This site on the ribosomal protein bS18-alanine N-acetyltransferase of Pseudomonadota posed a problem of mixed chemistry. Aromatic and aliphatic side chains shared the surface with acidic and basic ones, so a binder had to cover nonpolar patches without leaving charged groups buried and unpaired. The binder was a nanobody (VHH), and a script chose its replacements, making each candidate from the best design so far. All structures and binding outcomes described here came from computation, not from experiment.

Target sequence: MSAELKPPGEAPLVRFRPMNLTDVPNVIAVERASYPFPWSEGVFRDCIRVGYLCRVVDVDGEVGGYGIMSYGAGEAHILNICVRSDLRGQGIGRRLMHFLIERARAAQMQDVFLEVRPSNPVAIALYASLGFTRIGIRKAYYQAAGGREDALVYKLSLRPA

Starting nanobody: EVQLVESGGRLVRTGGSLRLSCAASGFTSGILSMGWFRQAPGKEREVVAAIQLLLGDTWHADFVKGRFTISRDNAKNTVYLQMNSLKPEDTAVYYCAATRWMTPLDESIKVYWGQGTQVTVSS

Predicted complex (target, then binder):
């Protein structure tokens, strides 16, 4: 229940909750502010409609970020993950990644995959710290100023060691 | 599982046009890219065109640019390859392919395959 009152000055209450269609306007606002080539509103609506795991980072009742993951046939794919810029540096991105990884594990997936721009070293460092390893490159996948940028492909095995 | 059914392959004359279709069925949740590969006799399978189903981005091999166009109908879980200005060297078995990756299809990633449809271009 998000109606609880909090004393002034306390750390914000952060939870990861299902994204619904009424969240999409606020999600797209964060997306547009965070990426030079943002997903459209229709893409987020489609992700909900097809039944992907779509979560909002809820910060005191407001949208502070989101994560979108598809899974099946032993594979989970993190398609979009974002924390609002004013909330970065507080470990929220790591907590969201842990949440998604554990949902993939609970769904009995064998591997988690993601793709990331080489120009995003903060994200790459986070993924490496979580045990992701680079397994490939997709040439000229992402749009970029003055052309296109490669996508680095990362994998985390969920198999017991 | 996912099943891919191609249709539309046939004999056409040089300079002709043809549209291939590929319908996806079964467990299609999580399929994010689809496309077409081809394999001529004695040659390796090669990627022809691909489309990202979520974002709509397309990619075409250089040897077909300006002649072939990939498109989709999400309501029918179907992708199409419109093939114009056909040449004898376009003769091949054309395979529909699908993957759970956001990135475009290439031969280095695991994909689901259709059974193929023969395209023959006569001189």
């Amino acid at each position: 229940m998000s109606a609880e009152l909090k004393p002034p000055g306390e750390a914000p209450l952060v939870r990861f909750r299902p994204m619904n269609l009424t969240d999409v306007p606020n999600v797209i606002a964060v997306e547009r502010a965070s990426y030079p080539f943002p997903w459209s509103e229709g893409v987020f609506r489609d992700c909900i409609r097809v039944g992907y795991l779509c979560r909002v980072v809820d910060v005191d009742g407001e949208v502070g970020g989101y994560g979108i993951m598809s899974y099946g046939a032993g594979e989970a794919h993190i398609l979009n993950i974002c924390v609002r810029s004013d909330l970065r540096g507080q470990g929220i991105g790591r907590r969201l990644m842990h949440f998604l990884i554990e949902r993939a594990r609970a769904a009995q997936m064998q591997d988690v995959f993601l793709e990331v721009r080489p120009s995003n070293p903060v994200a790459i460092a986070l993924y490496a710290s979580l045990g992701f390893t680079r397994i490939g490159i997709r040439k000229a996948y992402y749009q970029a100023a003055g052309g296109r940028e490669d996508a680095l492909v990362y994998k985390l095995s969920l198999r017991p060691a | 599982e996912v099943q891919l059914v191609e249709s539309g392959g046939r004999l056409v004359r040089t300079g002709g046009s043809l549209r291939l279709s590929c319908a996806a069925s079964g467990f299609t949740s999580g399929i994010l890219s689809m496309g077409w590969f081809r394999q001529a006799p004695g040659k390796e399978r090669e990627v022809v065109a691909a489309i990202q189903l979520l974002l709509g981005d397309t990619w075409h091999a250089d040897f077909v640019k300006g002649r072939f166009t990939i498109s989709r109908d999400n309501a029918k879980n179907t992708v199409y390859l419109q093939m114009n200005s056909l040449k004898p060297e376009d003769t091949a078995v054309y395979y529909c392919a699908a993957t759970r990756w956001m990135t475009p299809l290439d031969e280095s990633i695991k994909v689901y395959w259709g059974q193929g449809t023969q395209v023959t271009v006569s001189s």

Residues are numbered sequentially along each chain, not by an antibody scheme. In the starting model, the binder's CDR1 placed F27 on target G72, and L32 on target Y52 and L79. From CDR2, L54 and L55 covered target W39 and V43, with L54 also reaching C47. The CDR3 stretch from R100 to P104, together with I109, met a surface that included target H77, F113, E115, R138 and Y141.

The first candidate, T103S in CDR3, left predicted affinity about the same. Threonine had rested against target E115, R138 and Y141 and hydrogen-bonded to R138. Serine kept the R138 and Y141 contacts and formed side-chain and backbone hydrogen bonds to E115. The new polar contacts may have balanced the loss of the methyl group, and T103 stayed in place.

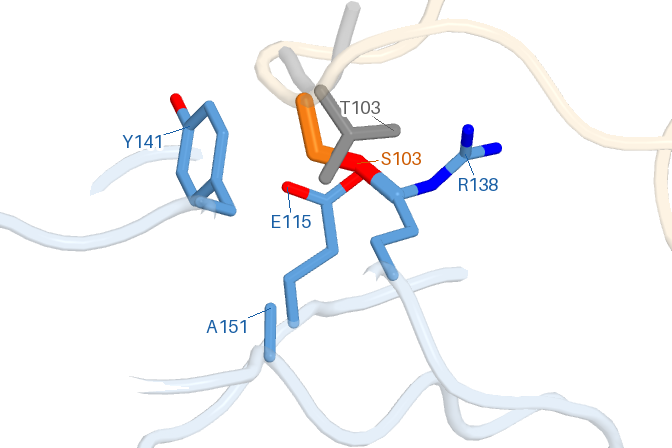
Binder replacement T103S, with the old side chain in gray, the new one in orange and target E115, R138, Y141 and A151 in blue. Dashes in these pictures mark polar contacts in a single prediction; a bond that most other predictions lack is treated as absent in the text.

With R100K in CDR3, predicted binding was weaker. Arginine had lain against target H77 and made a backbone hydrogen bond to it, whereas the lysine candidate could not be placed reliably. Both residues are positive, so the size or flat guanidinium group of arginine probably mattered beyond its charge. R100 was kept.

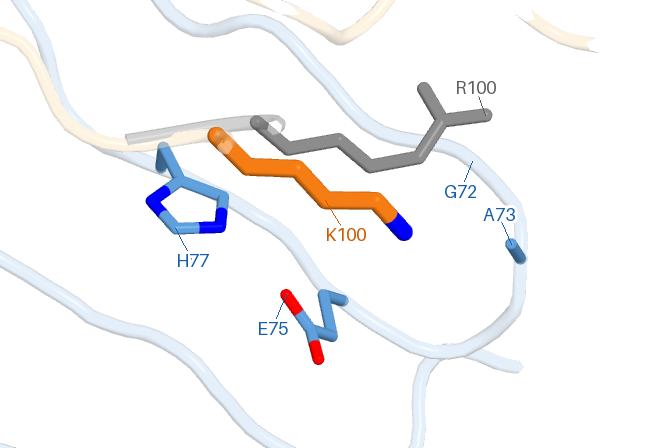
Binder replacement R100K beside target G72, A73, E75 and H77.

L54F in CDR2 was predicted to destabilize the complex severely. Leucine had fitted against target W39, V43 and C47, and no dependable model of the complex emerged with phenylalanine. The larger, rigid ring may have been a poor match for this patch despite being nonpolar, and it was not adopted.

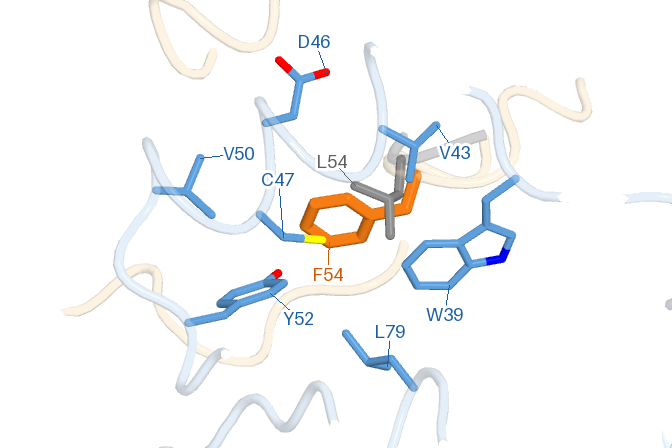
Binder replacement L54F among target residues including W39, V43, D46 and C47.

Pairing T103V with S108R in CDR3 decreased predicted affinity. Valine resembles threonine in shape but lacks a hydroxyl to offer target R138. At binder position 108, a serine that had only grazed R138 became a residue of the same charge as it. Either change could have been responsible, but the bound arrangement was too uncertain to tell, and both were dropped.

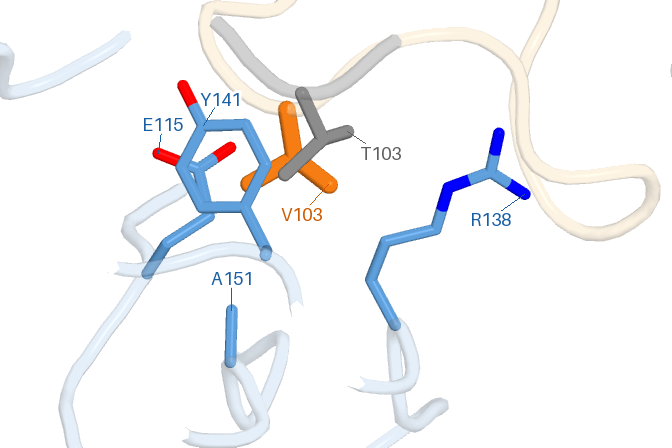
Binder replacement T103V with target E115, R138, Y141 and A151.

Predicted affinity increased with W101F in CDR3. Tryptophan had contacted target H77, F113, E115 and V153. In this model phenylalanine retained all but E115, and the neighboring binder residue R100 gained contact with target G72. The smaller ring may have let the loop settle more closely while still covering the nonpolar surface. This candidate became the best design so far.

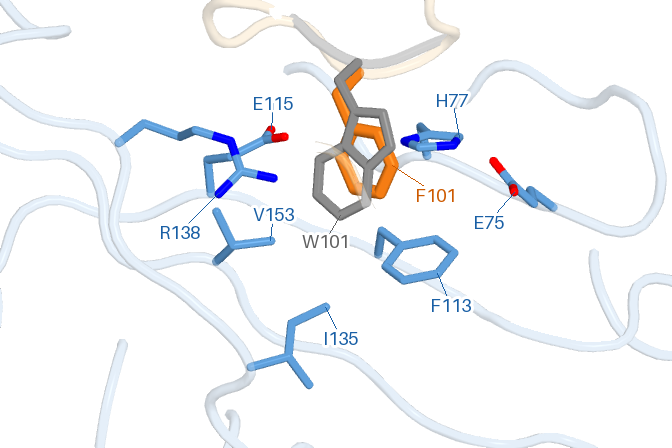
Binder replacement W101F among target residues including H77, F113, E115 and V153.

On that background, the CDR3 pair E107Y and S108D was predicted to be harmless, though no help. Binder position 107 had no consistent target contact with either side chain, and position 108 merely exchanged a glancing contact with target R138 for one with I135. The binder's T103 lost its hydrogen bond to R138 without an evident net cost. Both replaced positions appeared peripheral, and neither change was carried forward.

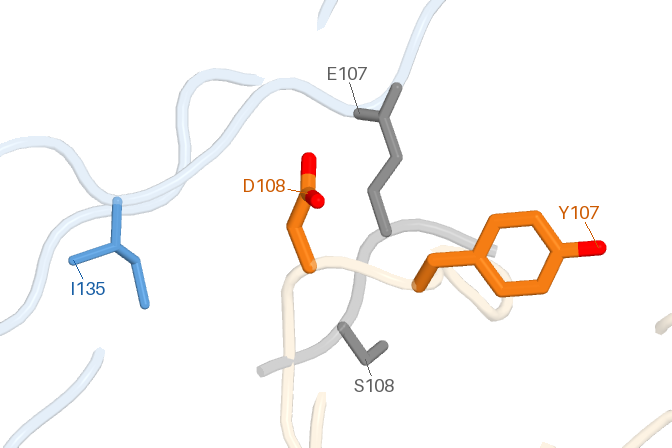
Binder replacements E107Y and S108D with target I135, the old binder overlaid on the new pose.

A candidate combining T103G and K110S in CDR3 was expected to reduce affinity. Glycine made backbone hydrogen bonds to target R138 and Y141 but gave up threonine's packing against them and E115. The binder's K110 had brushed target A73 and E75, while serine brushed only E75. Lost packing, a looser loop or weaker attraction to E75 could each have contributed, and the pair was set aside.

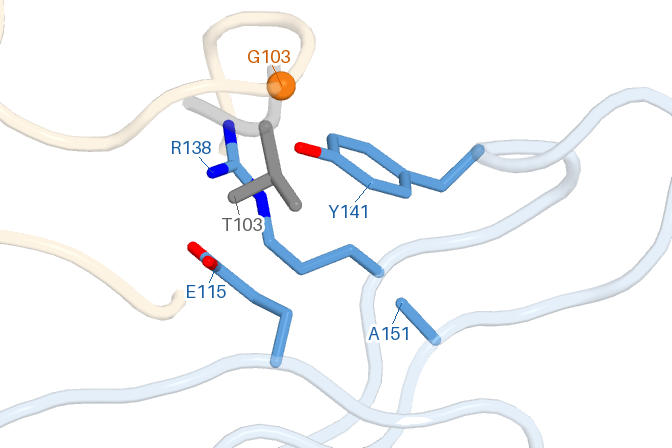
Binder replacement T103G near target E115, R138, Y141 and A151.

L32M in CDR1 made no appreciable difference to predicted binding. Methionine lay against target Y52 and L79 just as leucine had, which suggested that this patch could accept another nonpolar side chain of similar size. Leucine was retained.

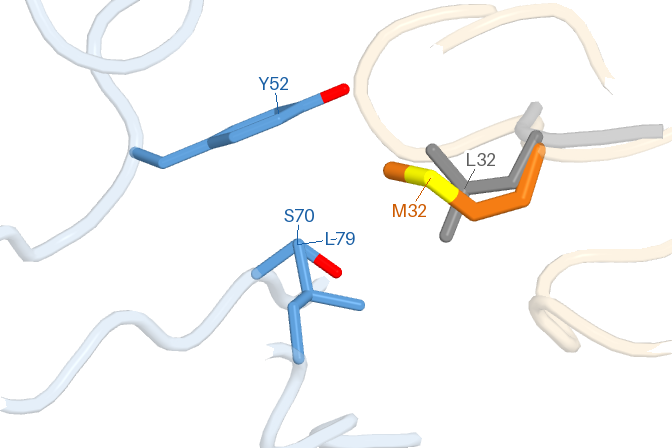
Binder replacement L32M beside target Y52, S70 and L79.

Together, Q52N in CDR2 and T103S in CDR3 were predicted to stabilize the complex. Binder residue 52 only skimmed target Y141, both before and after. Serine again added hydrogen bonds to target E115 while keeping the bond to R138 and the packing against R138 and Y141. A small hydroxyl side chain plausibly suited this spot, since it can donate to a carboxylate and accept from a guanidinium. However, T103S alone had been neutral when the binder still carried W101, so the gain could not be assigned to either replacement. Both joined F101 in the best design so far.

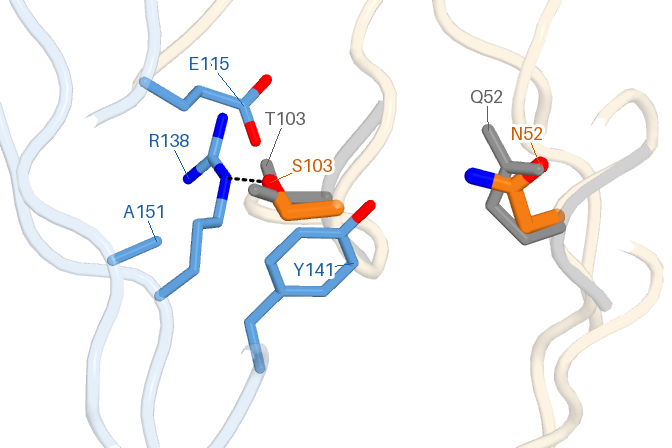
Binder replacements Q52N and T103S with target E115, R138, Y141 and A151.

Predicted binding was much weaker after P104R in CDR3. Proline had sat against target Y141 and, by this stage, made a backbone hydrogen bond to R138. Arginine kept that bond and added one to the backbone of target K139, but lost the contact with Y141. Elsewhere, binder I109 gained contact with target V153, and binder R100 lost contact with G72. Proline's fit against the tyrosine and its restraint of the loop were probably worth more than the new contacts, and it remained.

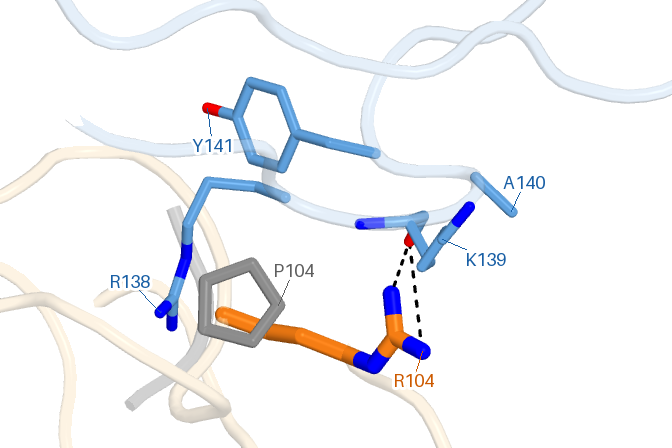
Binder replacement P104R alongside target R138, K139, A140 and Y141.

R100K combined with D106T, both in CDR3, was predicted to be very harmful. In the best design so far, R100 contacted target G72 and H77, while D106 lay against target R138 and formed a salt bridge with it. The candidate yielded no trustworthy bound structure. R100K had already been unfavorable alone, and removing the charge partner of R138 may have added to the damage. Neither replacement was kept.

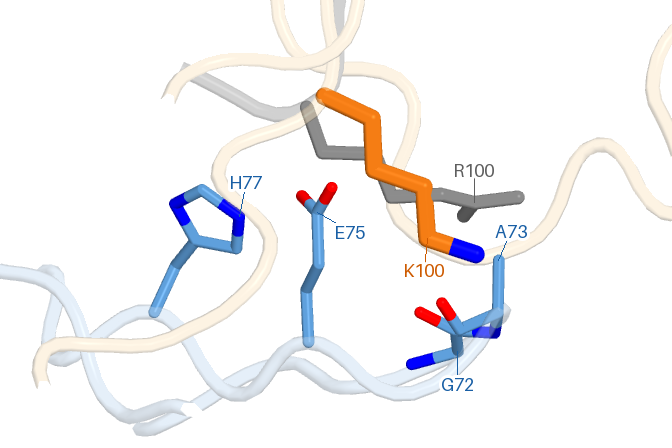
Binder replacement R100K with target G72, A73, E75 and H77, the candidate overlaid on the earlier design's pose.

When L32A in CDR1 accompanied M102T in CDR3, predicted affinity decreased sharply. Both original side chains had touched target L79. L32 had also reached target Y52, and the M102 backbone had hydrogen-bonded to target E115 and Y141. The new contacts could not be established, but shortening both side chains probably left the surface around L79 poorly covered. The pair was rejected, with the share of each replacement unknown.

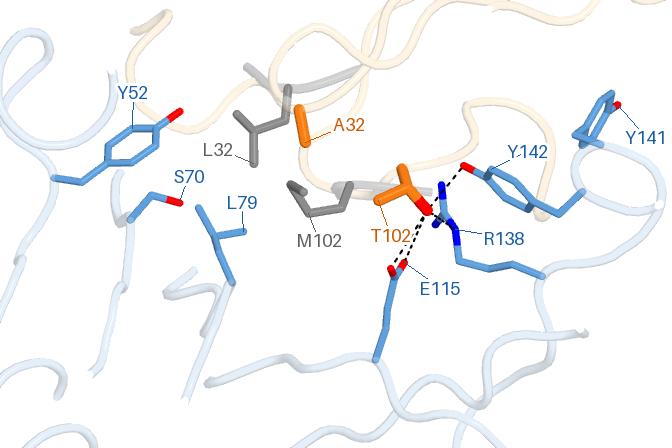
Binder replacements L32A and M102T among target residues including Y52, L79, E115 and Y141.

The single CDR3 replacement D106G was expected to reduce affinity greatly. It removed the carboxylate that had paired with target R138, and the model no longer settled on a clear binding mode. This result tied a cost to position 106 itself. Loss of the salt bridge would also fit the earlier candidate containing D106T, although glycine could have loosened the loop as well. Aspartate stayed.

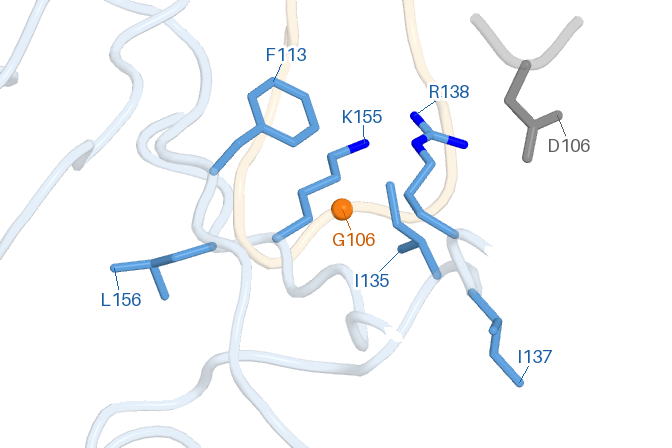
Binder replacement D106G with target residues including I135, I137 and R138, the candidate overlaid on the earlier design's pose.

F101L with S103D in CDR3 was predicted to destabilize the complex markedly. In the best design so far, F101 contacted target H77, F113, V153 and also E115, while S103 hydrogen-bonded to E115 and R138. Leucine removed an aromatic ring, and aspartate would have brought a negative charge close to E115. Both were plausible liabilities, but the candidate's placement was unreliable and their effects could not be separated. It was discarded.

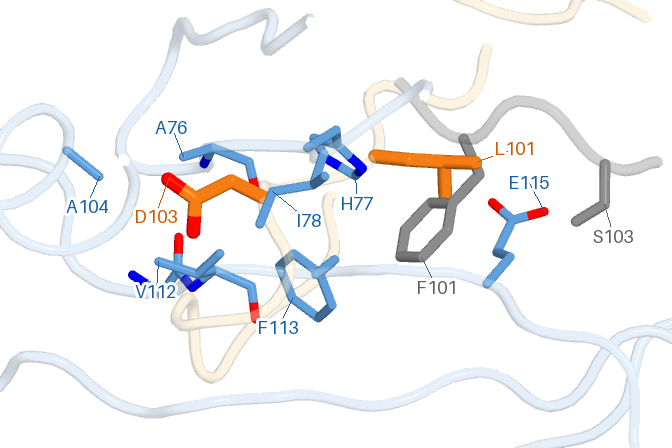
Binder replacements F101L and S103D with target residues including H77, F113 and E115, the candidate overlaid on the earlier design's pose.

I109R in CDR3 weakened predicted binding. Isoleucine had leaned on target R138. Arginine formed a salt bridge with target E115 but also brought its positive charge near R138. That repulsion may have outweighed the new pairing, a general risk where opposite charges lie side by side on a target. I109 was retained.

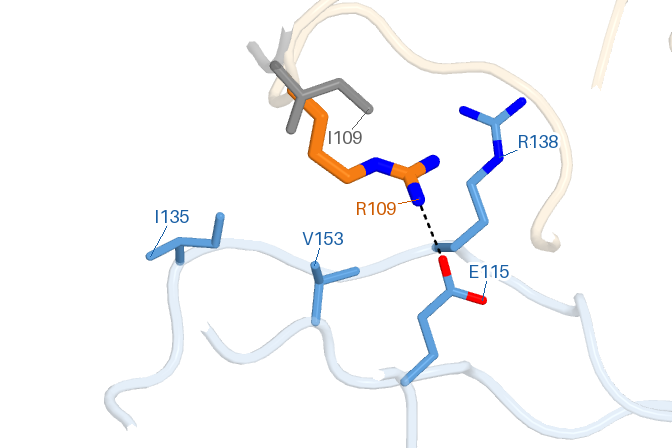
Binder replacement I109R near target E115, I135, R138 and V153.

L105P in CDR3 was predicted to be helpful. Leucine had made no lasting contact with the target, and proline only grazed target R138, so the contacts did not explain the gain. Proline may have stiffened the binder's backbone between P104 and D106, both of which engaged R138. The replacement was carried forward.

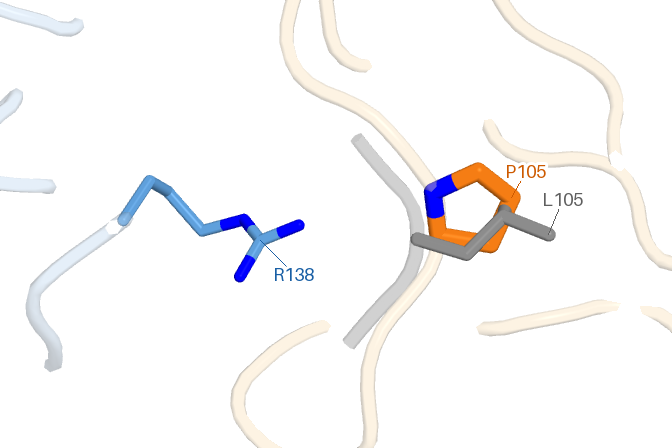
Binder replacement L105P beside target R138.

That candidate was the best design overall, differing from the start by Q52N, W101F, T103S and L105P. Its predicted binding was far stronger than that of the starting nanobody, and its interface was modelled with confidence.

Final nanobody: EVQLVESGGRLVRTGGSLRLSCAASGFTSGILSMGWFRQAPGKEREVVAAINLLLGDTWHADFVKGRFTISRDNAKNTVYLQMNSLKPEDTAVYYCAATRFMSPPDESIKVYWGQGTQVTVSS

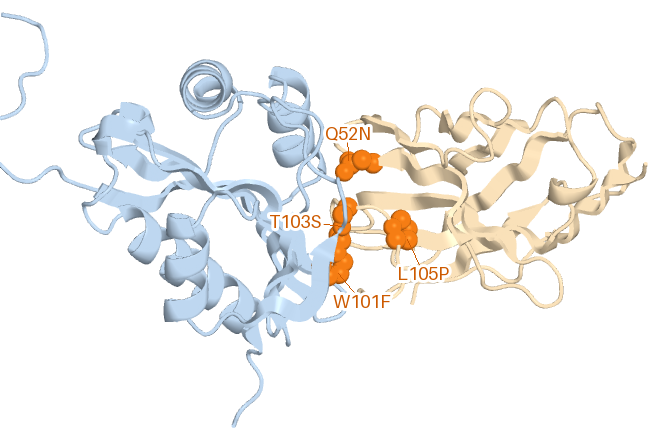
The whole final complex, with the target in pale blue, the binder in pale orange and the side chains that differ from the start as orange spheres.

For this target, the predictions favored medium-sized nonpolar side chains over the hydrophobic surface: leucine at binder position 54 against target W39, V43 and C47, leucine or methionine at 32 against target Y52 and L79, and methionine at 102 against target W39 and L79. The binder's F27 and L55 also made contact but were never varied. In CDR3, the favored pattern was arginine at 100 against target G72 and H77, phenylalanine at 101 against target H77, F113 and V153, and a small hydroxyl side chain at 103 between target E115 and R138. It continued with proline at 104 on target Y141, another proline at 105, and aspartate at 106 paired with target R138.

The predictions disfavored a bulky ring at binder position 54, lysine at 100, arginine at 104 or 109, and removal of the aspartate at 106. Shortening residues 32 and 102, or giving up the ring at 101 or the hydroxyl at 103, also looked risky, though that evidence came only from paired replacements. An added hydrogen bond or salt bridge did not improve predicted binding when it came with lost packing on target Y141 or a positive charge beside target R138.